How can a small helical protein cover a largely hydrophobic surface while also satisfying the polar groups in and around it? That is the problem posed by this site on a DUF6457 domain-containing protein from Rothia. Burying nonpolar side chains is favorable when their shapes match, but taking water from a polar group costs energy unless a new partner replaces it.

The target sequence is: MSKDSNELVEARLFLTTVAQHLDLDPKTVQDAMPFLLGMTKNVAHKAIRPAAPLTAFLVGLATAQASDSKTSIDVEVVRAQIVKAEAAIEEWISEQN

The starting minibinder, 73 residues long, is: SDDEREKRIQKVIDAAYELREKLKEALQNGAPDDKIDGLFVLIAIIIALLVVAGVNPKRTLKVFLDFFEVLYQ

Helix 1 of the binder lies against target Phe14, Val18, His21 and Leu22. Helix 2 runs through the middle of the site, and helix 3 covers the target's surface from Pro50 to Phe57. Each step alters the baseline, meaning the best design so far. All structures here, and the direction of every change in binding, come from computation and have not been checked by experiment.

What happens when V41S in helix 2 is paired with L71F in helix 3? Predicted affinity increases, and both substitutions enter the baseline. Binder Val41 rests against target Leu37, whereas serine offers a hydrogen bond to target Thr40. Binder Phe71 keeps the leucine's contact with target Pro50 and also reaches Arg49. Either the polar pairing or the broader ring could account for the gain.

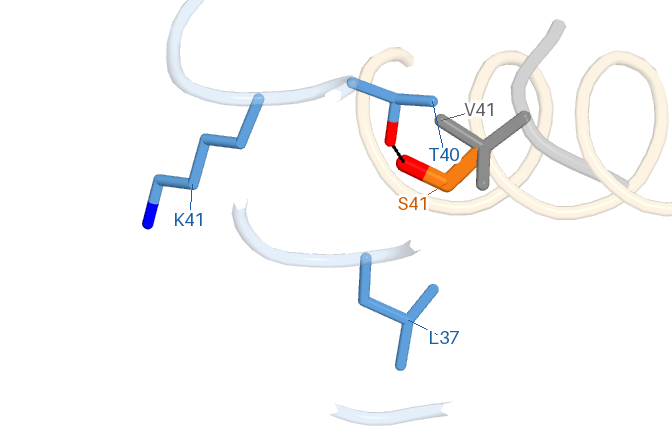
V41S is shown with target Leu37, Thr40 and Lys41, with the old side chain gray, the new one orange and target residues blue. The close-ups each come from a single predicted structure, whose polar contacts are dashed; some don't hold up in repeat predictions, and the text doesn't count them.

How does helix 3 respond to F68L? Predicted affinity is essentially unchanged, so the baseline stands. The phenylalanine lies against target Pro50, Pro53 and Leu54, while leucine only grazes the prolines. Those ring contacts apparently contribute little on balance.

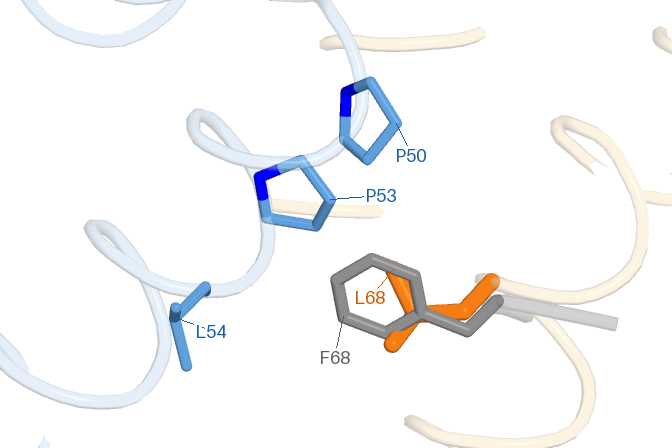
F68L is shown beside target Pro50, Pro53 and Leu54.

What does V52K do in helix 2? The variant is inferior by the score and is set aside. Valine sits among target Gly60, Thr63 and Ile73; lysine keeps Ile73 but trades the others for Ala64. A likely cost is bringing a charge into mostly nonpolar surroundings with no salt bridge to compensate.

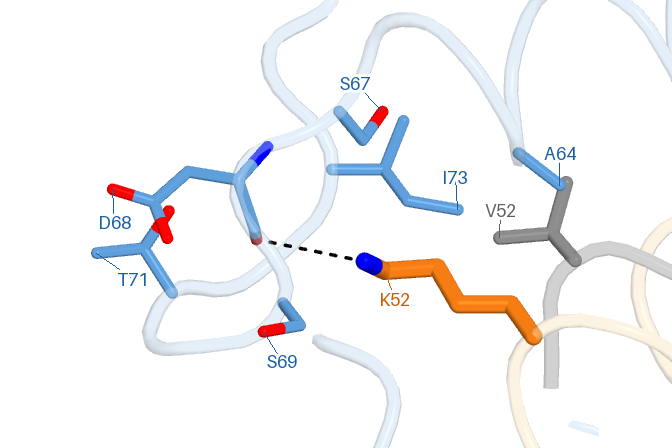
V52K is shown near target Ala64, Ser69 and Ile73, with the old binder laid onto the new pose.

And F40N, in the same helix? Predicted affinity increases, and the asparagine is carried forward. Phenylalanine leans on target Arg49 and Pro53, whereas asparagine forms a hydrogen bond to the backbone of Arg49. In helix 3, binder Tyr72 gains target Pro50 while binder Phe68 loses Pro53. This spot seems to reward a partner for the backbone more than a nonpolar cover.

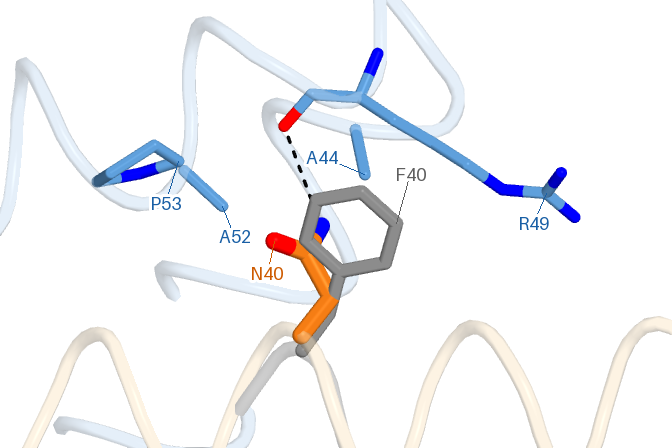
F40N is shown with target Ala44, Arg49, Ala52 and Pro53.

What follows from V12M in helix 1 together with L61Y in helix 3? Predicted affinity decreases, and neither is kept. Methionine touches the same target residues as valine, Val18, His21 and Leu22, but binder Lys11 loses His21. Tyrosine settles against target Phe57, which leucine only brushes. The longer methionine may disturb the seating of helix 1, though this step cannot separate the two effects.

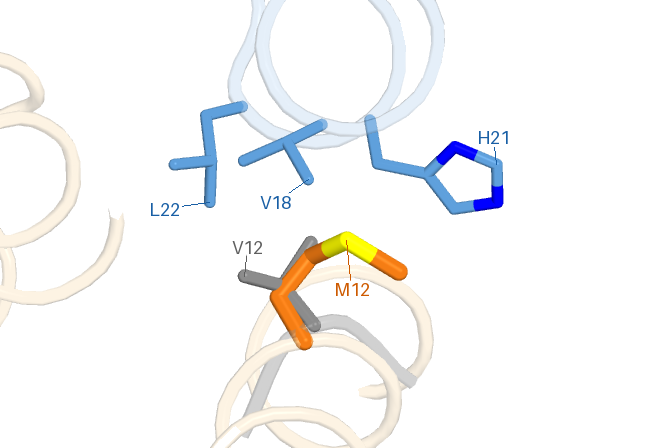
V12M is shown against target Val18, His21 and Leu22.

What if the same helix 1 position takes V12N, with F68Y in helix 3? This pair is inferior by the score, leaving the baseline as it is. Asparagine makes hydrogen bonds to target His21 and the backbone of Val18, but gives up Leu22. Either ring at binder position 68 touches target Pro50. Plausibly, the new hydrogen bonds do not repay the cost of burying an amide in place of valine.

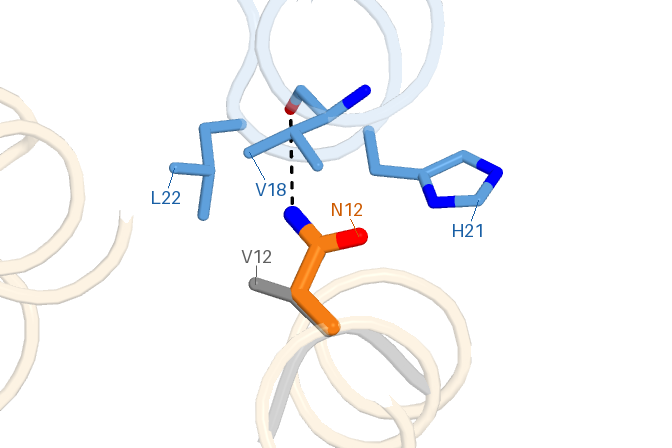
V12N is shown with target Val18, His21 and Leu22.

Does A15E, a turn along helix 1, make a difference? The two designs are about level by the score, and alanine stays. Both side chains rest on target Phe14. Glutamate may lay its methylene groups against the ring and leave its charge in water.

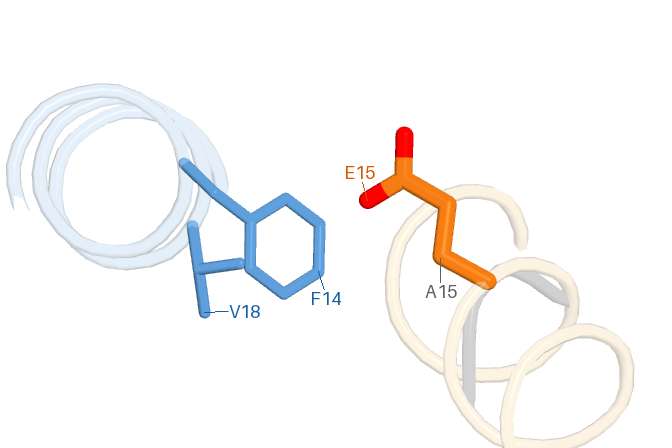
A15E is shown beside target Phe14 and Val18.

How do R8Q in helix 1 and I45W in helix 2 fare together? Predicted affinity decreases sharply, and both are dropped. Glutamine still hydrogen bonds to target His21 but lacks the arginine's salt bridge to target Asp23. Tryptophan keeps target Leu15 and Leu36 while exchanging Leu37 for Met33, and binder Leu49 and Phe64 lose target Val29 and Phe57, respectively. The missing charge pair, crowding by the indole, or both could be responsible.

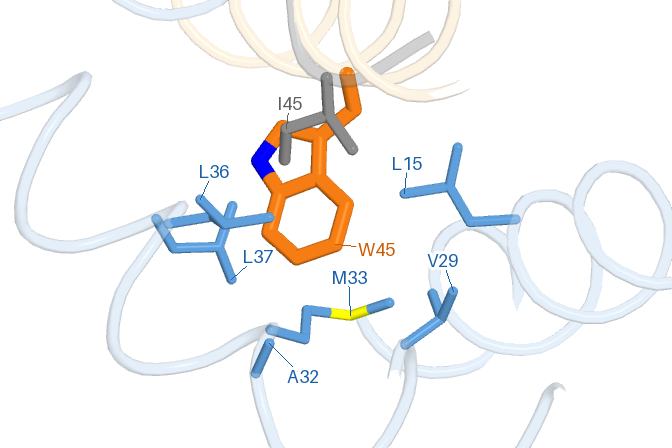
I45W is shown among target Leu15, Met33, Leu36 and Leu37.

What about I47W alone, also in helix 2? It is inferior by the score, so isoleucine remains. Tryptophan retains the contact with target Phe57 and adds Pro53, while binder Tyr72 loses target Pro50. The large ring may gain its own contact at the expense of helix 3.

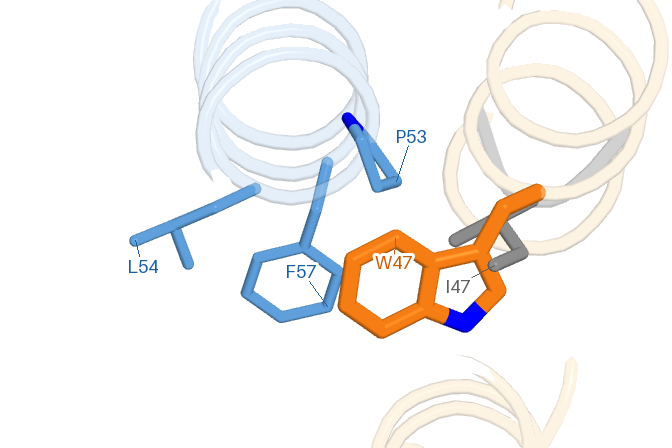
I47W is shown with target Pro53, Leu54 and Phe57.

What comes of adding a hydroxyl to the middle of helix 2 with A44S? Predicted affinity increases, and serine joins the baseline. Alanine touches target Pro53; serine also reaches Ala52, and binder Ser41 now meets target Lys41. The slightly larger side chain probably fits more closely, with a polar group near the target's backbone.

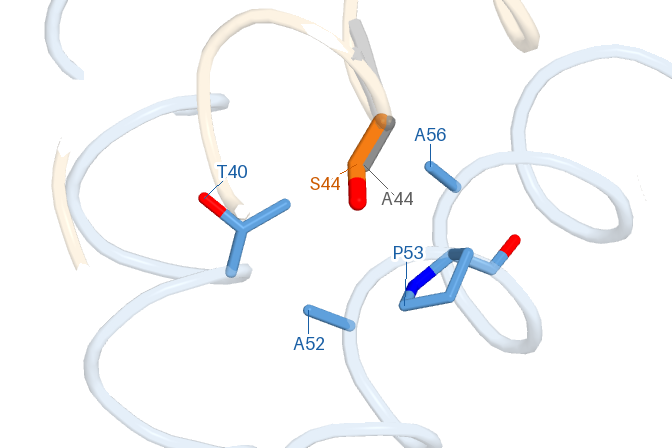
A44S is shown amid target Thr40, Ala52, Pro53 and Ala56.

Where do S41E in helix 2 and F71L in helix 3 lead? Predicted affinity decreases, and the baseline holds. Glutamate forms a salt bridge with target Lys41 but loses the serine's hydrogen bond to Thr40. Leucine keeps target Arg49 and Pro50 and adds Pro53, while binder Thr60 loses target Phe57. A salt bridge between flexible side chains may be worth less than the hydrogen bond, although removing the ring could matter as much.

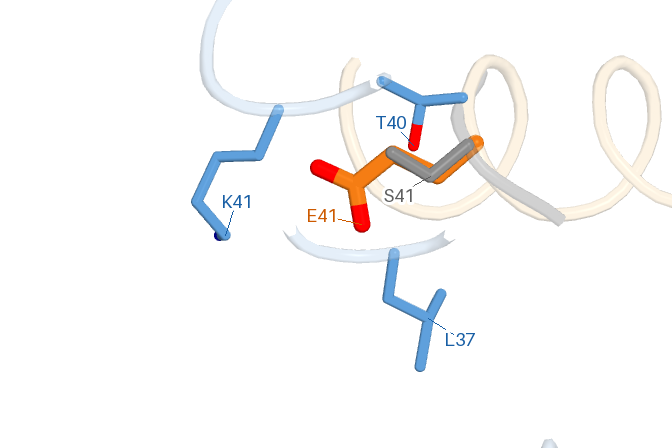
S41E is shown next to target Leu37, Thr40 and Lys41.

What is the effect of A48F in helix 2 with F68V in helix 3? The variant is superior by the score and becomes the baseline. Alanine reaches only target Ala56, whereas phenylalanine extends to Leu36, Val59, Gly60 and Val78 as well. Binder position 68 shifts from target Pro50 to Pro53. Filling a hydrophobic pocket is an appealing explanation, but this step does not isolate it.

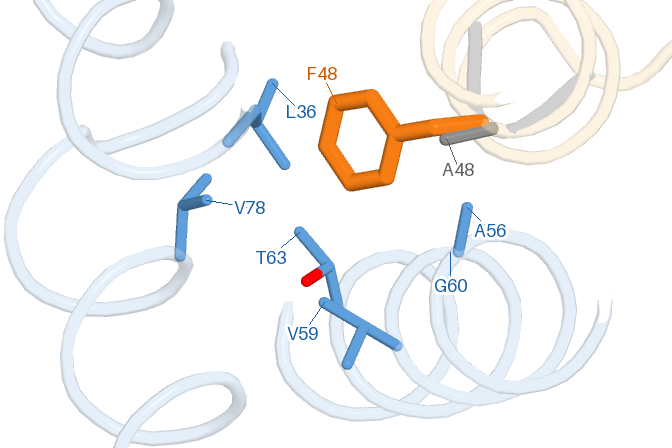
A48F is shown among target Leu36, Ala56, Val59, Gly60 and Val78.

How does helix 1 take V12L? Predicted affinity decreases, and valine is retained. Leucine touches target Val18 and Leu22 but loses His21. Binder Lys11 also leaves His21, and binder Leu19 and Leu42 come away from target Phe14. Taken with the methionine and asparagine variants, this suggests that the compact, branched shape of valine lets the helix sit close.

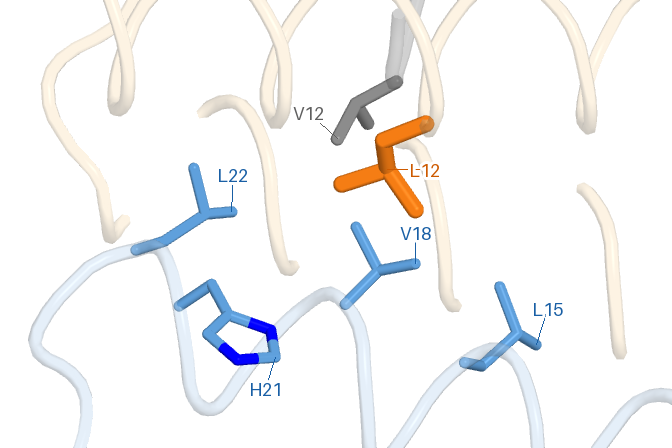
V12L is shown with target Leu15, Val18, His21 and Leu22.

What results from I9L, V51F and F67T, in helices 1, 2 and 3? Predicted affinity increases, and all three are carried forward. Binder position 9 stays at the fringe, skimming target Leu22 and now His21. Binder Phe51 meets target Phe57, Gly60 and Leu61, as valine does, and binder Thr67 preserves the contact with target Pro53. Nearby, binder Phe48 gains target Thr63 and Ile73. Tighter central packing is possible, but the contacts single out no substitution.

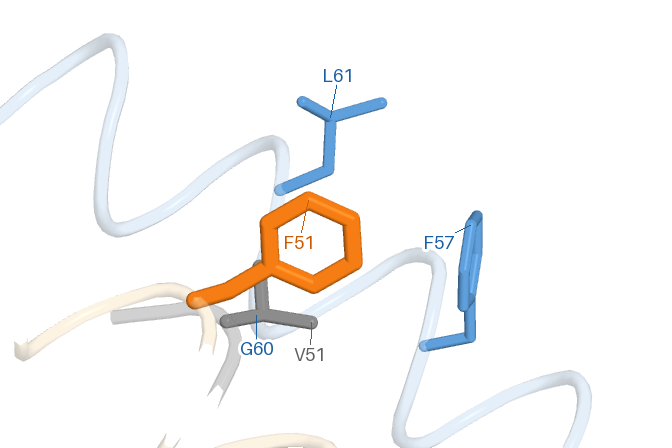
V51F is shown against target Phe57, Gly60 and Leu61.

How does I47W behave in helix 2 of this baseline? It is far inferior by the score and is discarded. Isoleucine rests on target Phe57, while tryptophan now finds no lasting hold on the target, and binder Phe48 loses target Thr63 and Ile73. In both backgrounds, the added bulk seems to unsettle other contacts.

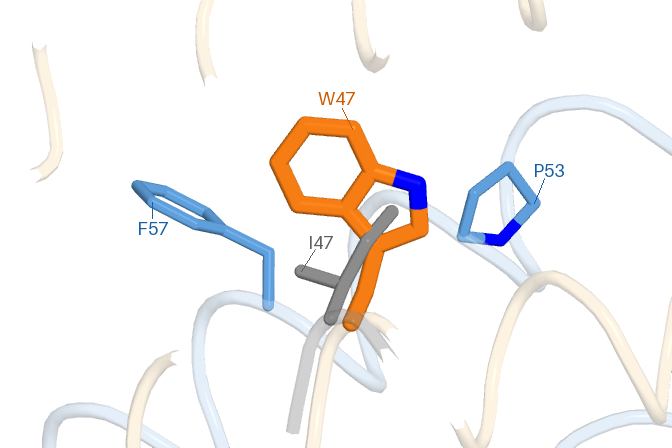
I47W is shown beside target Pro53 and Phe57.

What do F48Q and F51Y, both in helix 2, bring? Predicted affinity decreases greatly, so both phenylalanines stay. Glutamine touches target Ala56, Val59 and Gly60 but lacks the ring's contacts with Leu36, Thr63, Ile73 and Val78. Tyrosine keeps target Phe57, Gly60 and Leu61. Lost packing and polar groups in a nonpolar region probably explain the drop, with each substitution's share unknown.

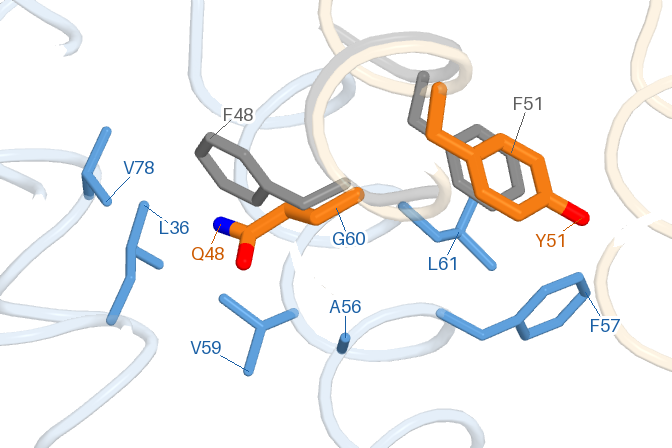
F48Q and F51Y are shown with target Leu36, Ala56, Phe57, Val59, Gly60, Leu61 and Val78.

And what of F48L on its own? It is inferior by the score, and the baseline is unchanged. Leucine contacts target Leu36, Ala56, Val59 and Gly60 but falls short of Thr63, Ile73 and Val78. Since both side chains are hydrophobic, the ring's reach and shape appear to matter here.

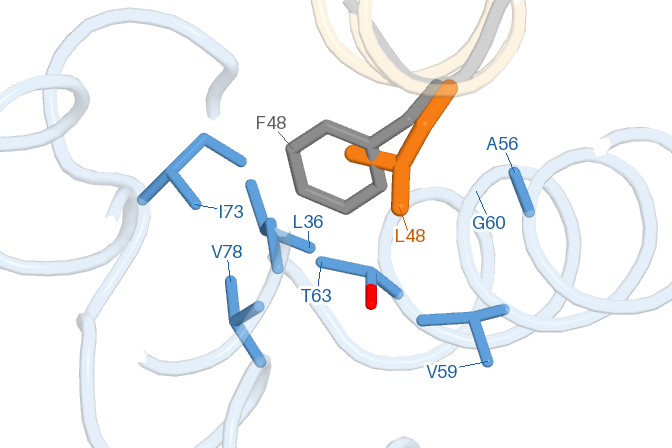
F48L is shown among target Leu36, Ala56, Val59, Gly60, Thr63, Ile73 and Val78.

The best design of the series carries I9L, F40N, V41S, A44S, A48F, V51F, F67T, F68V and L71F, and it is far superior to the start by the score.

Its sequence is: SDDEREKRLQKVIDAAYELREKLKEALQNGAPDDKIDGLNSLISIIIFLLFVAGVNPKRTLKVFLDTVEVFYQ

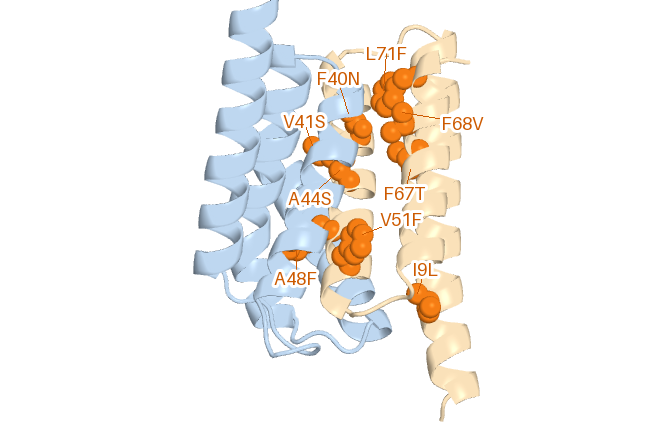
The whole final complex is shown with the target pale blue, the binder pale orange and side chains that differ from the start as orange spheres.

What, then, does this target want from a binder? The predictions favor a helix 2 with two chemical characters. One stretch is hydrophobic: binder Phe48 fills the pocket lined by target Leu36, Val59, Ile73 and Val78, flanked by binder Ile45, Ile47, Phe51 and Val52. The other is small and polar: in the final model, binder Asn40 and Ser44 hydrogen bond to the target backbone at Arg49 and Ala52, and binder Ser41 pairs with target Thr40. Single substitutions support binder Asn40, Ser44 and Phe48, whereas Ser41, Phe51 and Phe71 are favored only in combinations.

Around this center, the predictions favor compact valine at binder position 12, and they retain salt bridges from binder Arg8 to target Asp23 and from binder Asp33 and Asp37 to target Arg49. Binder positions 15 and 68 appear more tolerant. The predictions argue against tryptophan at binder position 47, lysine at 52, longer side chains at 12 and smaller ones at 48, and, less certainly, against tryptophan at 45, glutamate at 41 and polar groups at 12, 48 or 51.